The target is the Holliday junction resolvase RusA-like endonuclease from an unclassified Bosea.

Target sequence: MKVVQLDLPLPVSANRIWRTTKTGRTYLNPEYKDWRKAALTSLWTQKPAGGFPYFSGAFDAQITVALKMRGDIDNRIKPLLDFLASAGIIENDKHAHGASITRSADVRAGMCRVHVYETKEAA

Starting nanobody, numbered sequentially along the chain: QVQLVETGGGLVQPGGSLRLSCTASGFTSSFPASTWYRQAPGKQRELVAVIFTADDYKNYTDSVRGRFTISRDNTKNMVYLQMNSLKPEDTAVYYCNVNNRGSWGQGTQVTVSS

Predicted structure:
């Protein structure tokens, strides 16, 4: 069974991915760009010798964040799924059968844990 | 199915340089990550370098940092590994891969010997 477990820095909230200048132009938040670099470094250090499995079909994601994480937890789902797609772990977030996010004492402040596994039901 | 062809290997003396190329075909979209691996005789295949195109992010295994440079030419759908200051311990078959998908190619042999 395909399974991936990753420990990643907590992403910025989904509503903070983009910023707008006074002239109305949008651009990527530098904090989000910095988060992506840190997440890629974490991914690299956790990469098994044979590489990560690739999820081309239906998958489930279980996300765990720290108990004391500030803000709405659901706003952390999108940046994490986007990251998994751009990092080549999943083909597309539209294939998500389910995604859950939970607070836990087992997760250190500023971090999150992501489990990705193949959905039992055929996609 | 993605098809990968590695080229640019050869026999070189210690301190020399080689430039490996990886041509990727069968893509319908851009590939966000490209990776070089190597496998020495009797050893497991190991990660050498990665590039994530969208982030302009590169990383390397410690033994090659500062000597190898990964790069990509999106217009030609090619990935490169520039290898400088080569050492005998760099001797291996080098493979490219894209998003850990598909089969491995045949690889390209790099031999560093005096």

All structures and outcomes here come from computed predictions of the interface, not from binding measurements.

## Round 1: F52R+D55E

Both mutations fall in the nanobody's CDR2, where F52 packs against target L40, L43 and A87, and D55 touches L40 and forms a salt bridge with R36. The pair is predicted to be very harmful. No reliable pose emerges. Arginine's charge probably suits this nonpolar patch poorly, although the longer acid at 55 could also contribute.

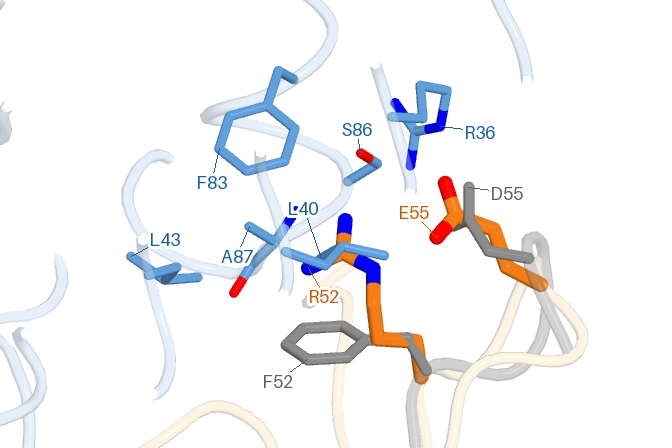
F52R+D55E is laid onto the earlier pose near target R36, L40, L43 and A87, with old side chains gray, new ones orange and target residues blue. Dashes in these pictures mark polar contacts in a single prediction; the discussion ignores those that don't recur across predictions.

## Round 2: F52L+D55G

The same two binder residues change, the ring against target L40, L43 and A87 and the acid paired with R36. By the model, the variant is far less likely to bind, and its placement is uncertain. Leucine is hydrophobic but smaller than phenylalanine, and glycine cannot form a salt bridge; either loss might matter. The starting design remains the current lead.

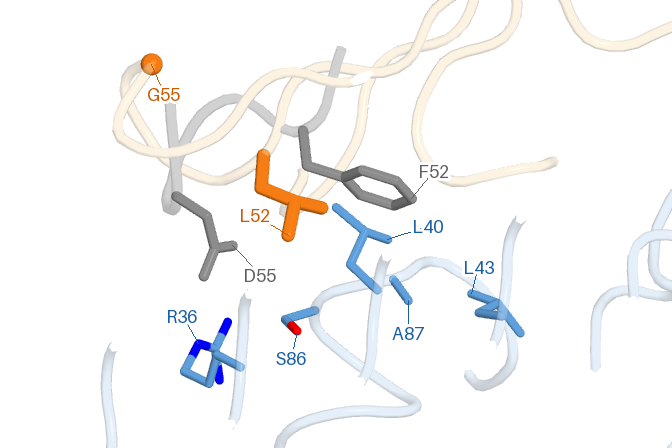
F52L+D55G is shown with target R36, L40, L43 and A87.

## Round 3: A33V

In CDR1, binder A33 only grazes target A87. With valine here, the modelled interaction gets stronger, and A33V is carried forward. V33 rests against A87, and framework residue L47 gains contact with target W44. The two added methyl groups plausibly fill a small gap.

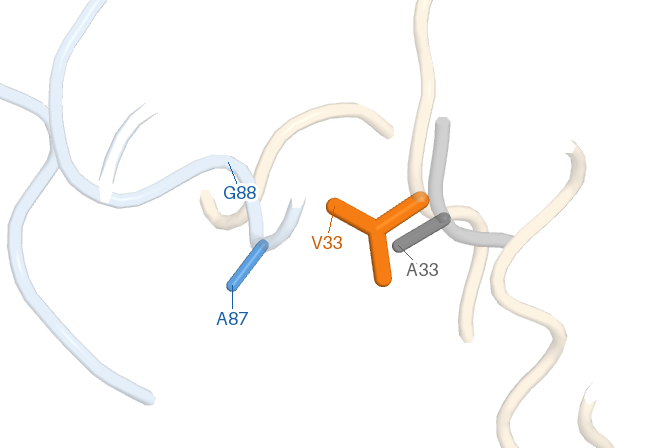
A33V is shown with target A87 and G88.

## Round 4: V50I+Y57T

In CDR2, V50 lies against target W44. Binder Y57 packs on target L40 and T41 and hydrogen-bonds to T41, including its backbone. Replacing both is predicted to diminish binding sharply, and the model cannot settle on a pose. Threonine probably lacks tyrosine's reach, but its effect cannot be separated from that of the larger isoleucine.

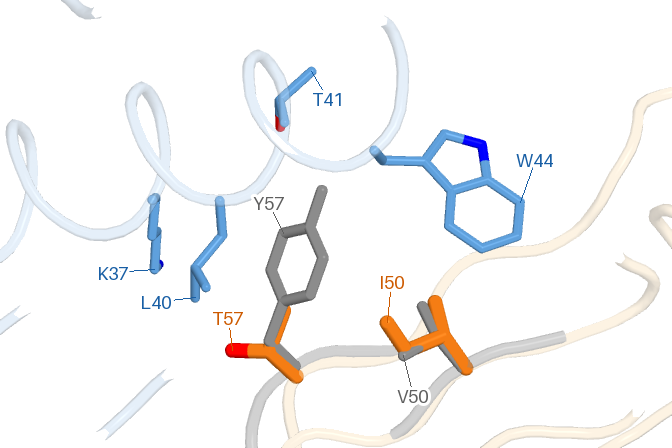
V50I+Y57T is overlaid on the earlier pose beside target L40, T41 and W44.

## Round 5: P32R+T53V

P32 in CDR1 touches target S86, while T53 in CDR2 has no lasting contact. Together the mutations are predicted to boost binding greatly, and both join the current lead.

R32 keeps the S86 contact and hydrogen-bonds to the target backbone at A85, I90 and E91. Binder R101 gains a salt bridge to E91, and D55 now also packs against target R36; V53 makes no steady contact. Arginine's several donors are well suited to backbone carbonyls where a helix gives way to a loop. That is a plausible explanation, though this round does not separate the two mutations.

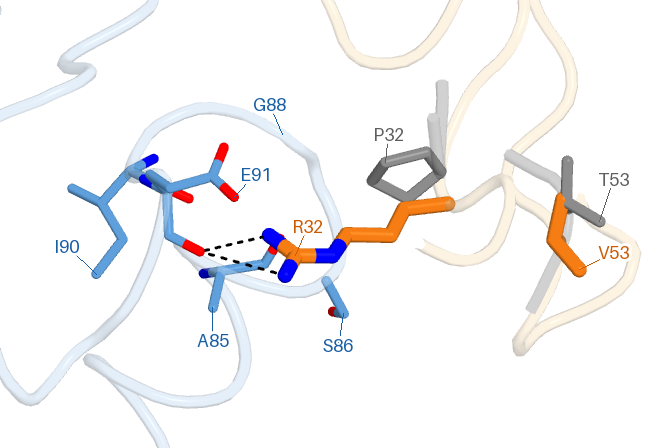
P32R+T53V is shown with target A85, S86, I90 and E91.

## Round 6: N100D

N100 in CDR3 hydrogen-bonds to the backbone of target A87 and G88 and packs against G88. Aspartate is predicted to be harmful, so N100 stays. D100 merely brushes target K47, G51 and F52. Binder R32 gains packing with A85, but V33 loses target A87 and Y37 loses target G51. The likely cause is that asparagine's amide can donate hydrogen bonds to carbonyls, whereas the similarly sized carboxylate cannot.

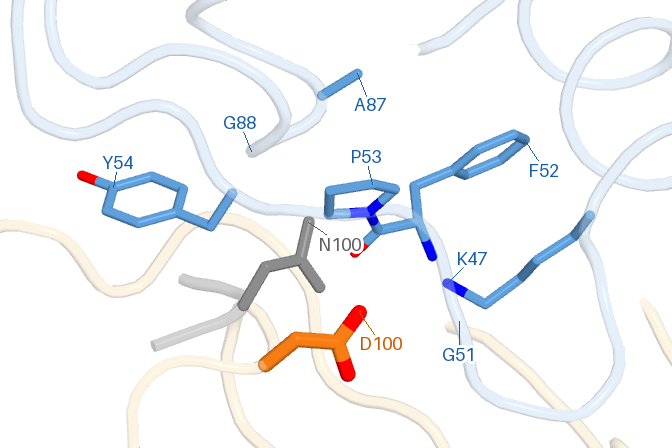
N100D is shown with target K47, G51, F52, A87 and G88.

## Round 7: V33A+R101S

Binder V33 rests on target A87. R101 in CDR3 packs against and hydrogen-bonds to target Y54, besides pairing with E91. The modelled interaction gets much weaker. Neither new residue holds a steady contact, and binder N100 loses its bond to A87. Serine has neither arginine's length nor its charge, but undoing A33V may account for much of the decline.

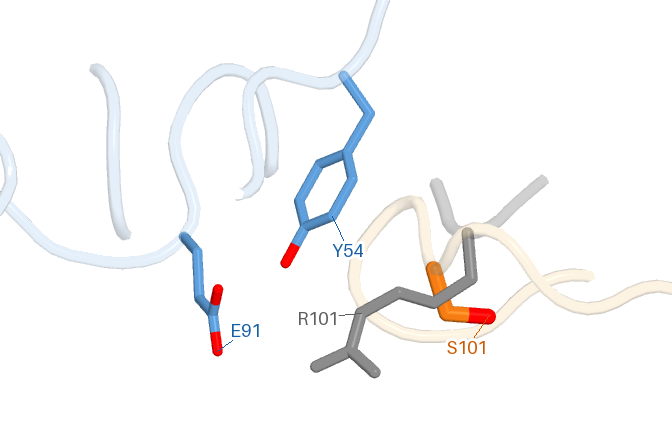
R101S is shown with target Y54 and E91.

## Round 8: Y57N+N59F

These CDR2 mutations replace the tyrosine on target L40 and T41 and the asparagine against target W44. The model rates the variant much less likely to bind. F59 spreads across L40, T41 and W44, but N57 retains only L40, and binder Y37 loses target G51. The new ring apparently does not make up for the missing tyrosine and its hydrogen bonds, and could itself be a poor fit.

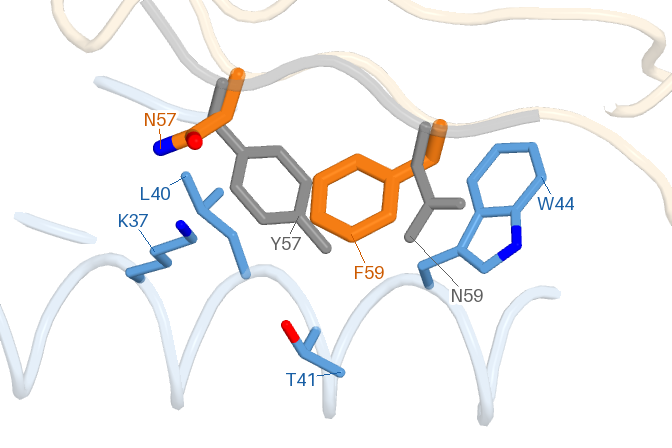
Y57N+N59F is shown with target L40, T41 and W44.

## Round 9: V33A

Binder V33, against target A87, now reverts to alanine alone. This is predicted to be strongly harmful. A33 has no stable contact, and binder R32, Y37 and F52 lose their respective links to target E91, G51 and L43. Binder N100 picks up backbone bonds to target F52 and P53. Such scattered changes suggest that valine helps seat the whole nanobody. The reversion alone could explain round 7, leaving the cost of R101S unknown.

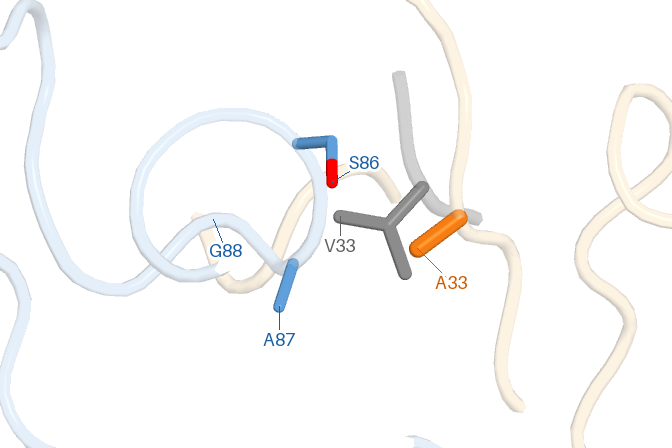
V33A is shown with target S86, A87 and G88.

## Round 10: Y57L

Binder Y57 supplies both packing on target L40 and T41 and hydrogen bonds to T41. Leucine here is predicted to diminish binding. L57 touches only L40, and binder D55 no longer packs against target R36. Hydrophobic bulk seems to do part of tyrosine's job, but leucine has no hydroxyl to offer T41.

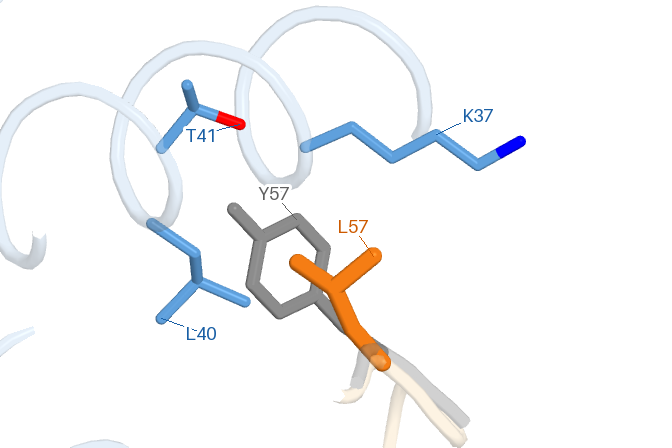
Y57L is shown with target K37, L40 and T41.

## Round 11: F52V

The ring of binder F52 spans target L40, L43 and A87. With valine in its place, the modelled interaction weakens. V52 reaches only L40, while binder R32 loses its packing on target S86 and R101 its hydrogen bond to target Y54. Valine is probably too small to bridge this nonpolar patch.

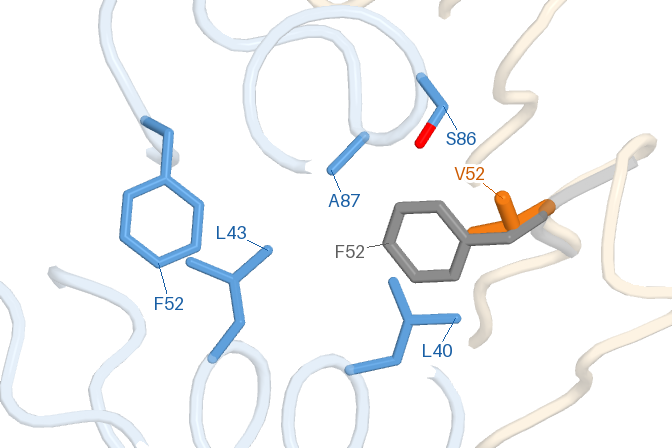
Binder F52V is shown with target L40, L43 and A87.

## Round 12: V50I+D55P

Binder V50 touches target W44, and D55 packs against target R36 and L40 while pairing with R36's charge. The combination is predicted to be highly harmful. I50 contacts target W44 and F52, P55 contacts R36, K37 and L40, and the backbone of binder A54 bonds to R36. Despite these additions, the salt bridge is gone. Its loss, proline's constraint on the loop, or crowding by isoleucine could be responsible.

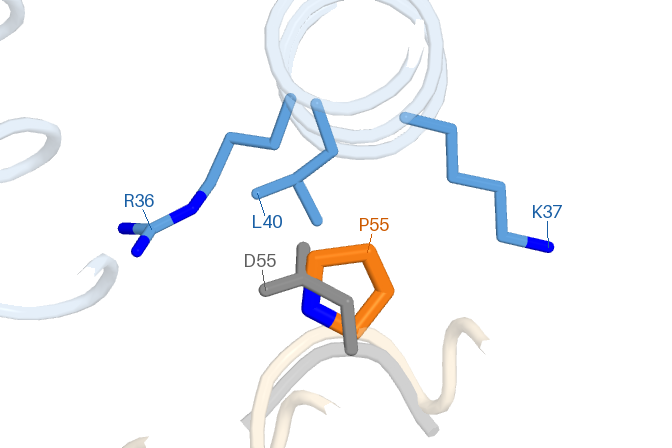
D55P is shown with target R36, K37 and L40.

## Round 13: R32M

Binder R32 touches target S86 and bonds to the backbone of A85, I90 and E91. Methionine makes the nanobody less likely to bind, by the model. M32 keeps only the S86 contact. Binder V33, Y37 and F52 lose target A87, G51 and L43, respectively, though N100 gains a backbone bond to target F52. Methionine is also long and flexible, so arginine's advantage probably lies in its charged, hydrogen-bonding tip.

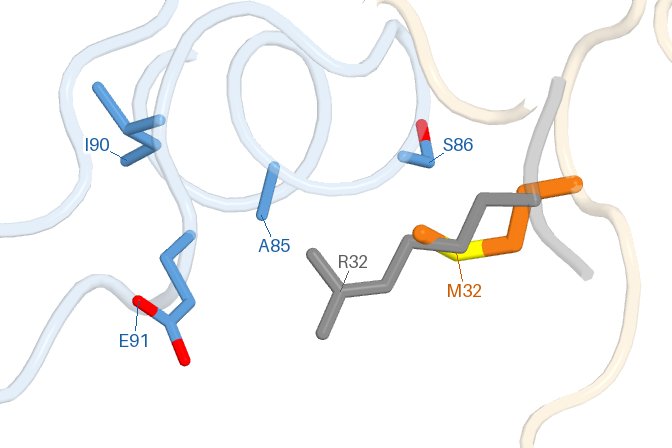
R32M is shown with target A85, S86, I90 and E91.

## Round 14: S34M+G102D

Neither S34 in CDR1 nor G102 in CDR3 has a persistent target contact. The pair is predicted to be helpful, and both mutations enter the current lead. M34 and D102 also lack steady contacts, and binder V33 loosens from target A87. The contacts do not explain the gain, and neither mutation can be credited individually.

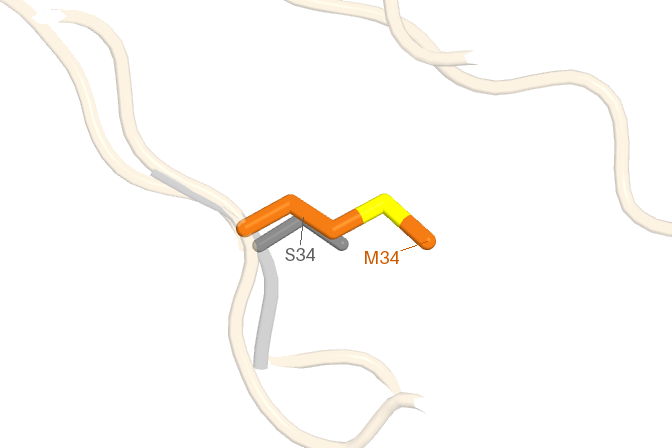
S34M is shown with no target residue near enough to draw.

## Round 15: V33I+D55N

Binder V33 now just skims target A87 and G88, while D55 retains its R36 salt bridge and its packing on R36 and L40. These substitutions are predicted to diminish binding severely, leaving no dependable pose. Asparagine removes the charge that complements R36, and isoleucine may overfill the space at 33; either could contribute.

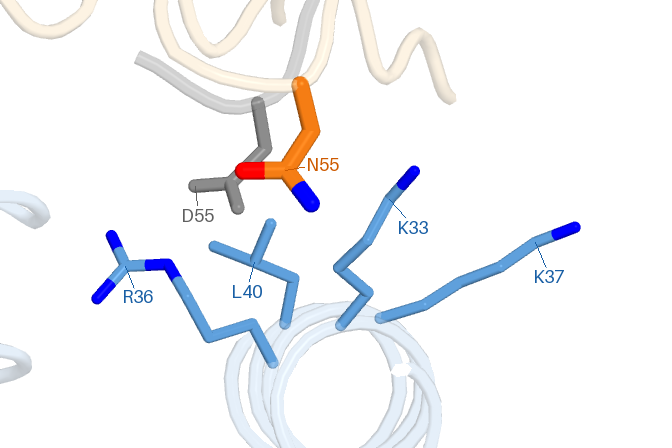
D55N is shown with target K33, R36, K37 and L40.

## Round 16: F52Y+N59Y

Binder F52 covers target L40, L43 and A87, and N59 meets target W44. With tyrosine at both positions, the modelled interaction gets weaker. Y52 packs on L40, W44 and A87 and hydrogen-bonds to W44 and the A87 backbone, but lacks the L43 contact. Binder Y59 and T35 touch W44, while N100 loses its bond to A87. The hydroxyl at 52 may displace the ring and compete with N100, although N59Y could share the cost.

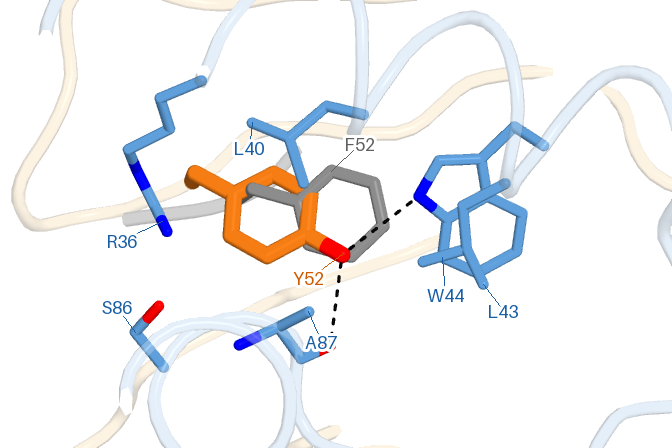
F52Y is shown with target L40, L43, W44 and A87.

## Round 17: Y57S

Serine replaces binder Y57, which lies on target L40 and T41 and hydrogen-bonds to T41. By the model, binding becomes far less likely. S57 scarcely reaches L40, and binder D55 loses its packing on R36 and L40 along with its salt bridge. A hydroxyl on so short a side chain seems insufficient; the ring probably positions that group and supports the neighboring loop.

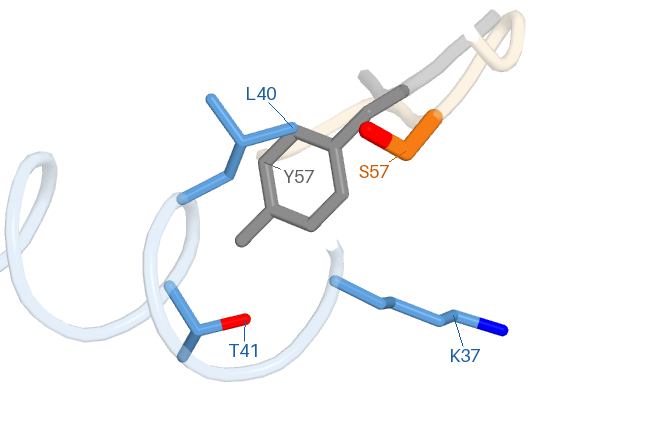
Y57S is shown with target K37, L40 and T41.

## Round 18: V50K+Y57L

Binder V50 sits against target W44, and Y57 engages target L40 and T41. Changing both is predicted to be very harmful, and no convincing pose is found. Y57L alone was less damaging and still docked, albeit in an earlier lead. This suggests that a long, charged lysine at 50 adds a penalty of its own.

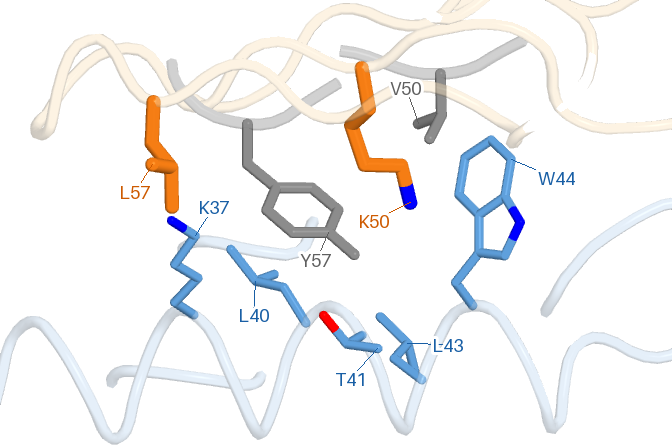
V50K+Y57L is shown with target L40, T41 and W44.

## The final design

The best design overall comes from round 14 and carries P32R+A33V+S34M+T53V+G102D. Its interface is predicted with confidence, and its modelled interaction is much stronger than that of the starting nanobody.

Final sequence: QVQLVETGGGLVQPGGSLRLSCTASGFTSSFRVMTWYRQAPGKQRELVAVIFVADDYKNYTDSVRGRFTISRDNTKNMVYLQMNSLKPEDTAVYYCNVNNRDSWGQGTQVTVSS

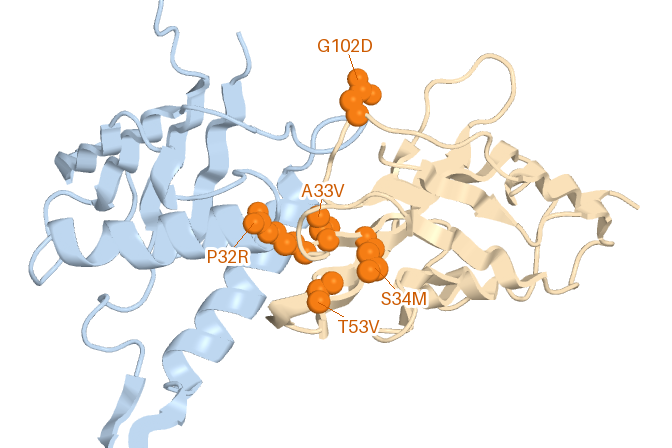
The final complex shows the target in pale blue and the binder in pale orange, with side chains that differ from the start as orange spheres.

## What this target wants

Along the target helix from R36 to W44, the predictions favor phenylalanine at binder position 52 to span L40, L43 and A87, and tyrosine at 57 to combine packing with hydrogen bonds to T41. They also favor retaining binder D55 opposite R36, and V50 and N59 against W44, although these three were changed only alongside other residues.

Around target A85 to E91, the predictions favor hydrogen-bond donors for the backbone, supplied by binder R32 and N100, with valine at 33. Binder R101 complements target Y54 and E91, though its contribution was never isolated. V53, M34 and D102 accompany predicted gains without steady contacts.

The model argues against shrinking binder residues 33, 52 or 57, removing the donors at 32 or 100, and probably placing a charge at 50. Extra contacts in one place do not guarantee better predicted binding when established ones are lost.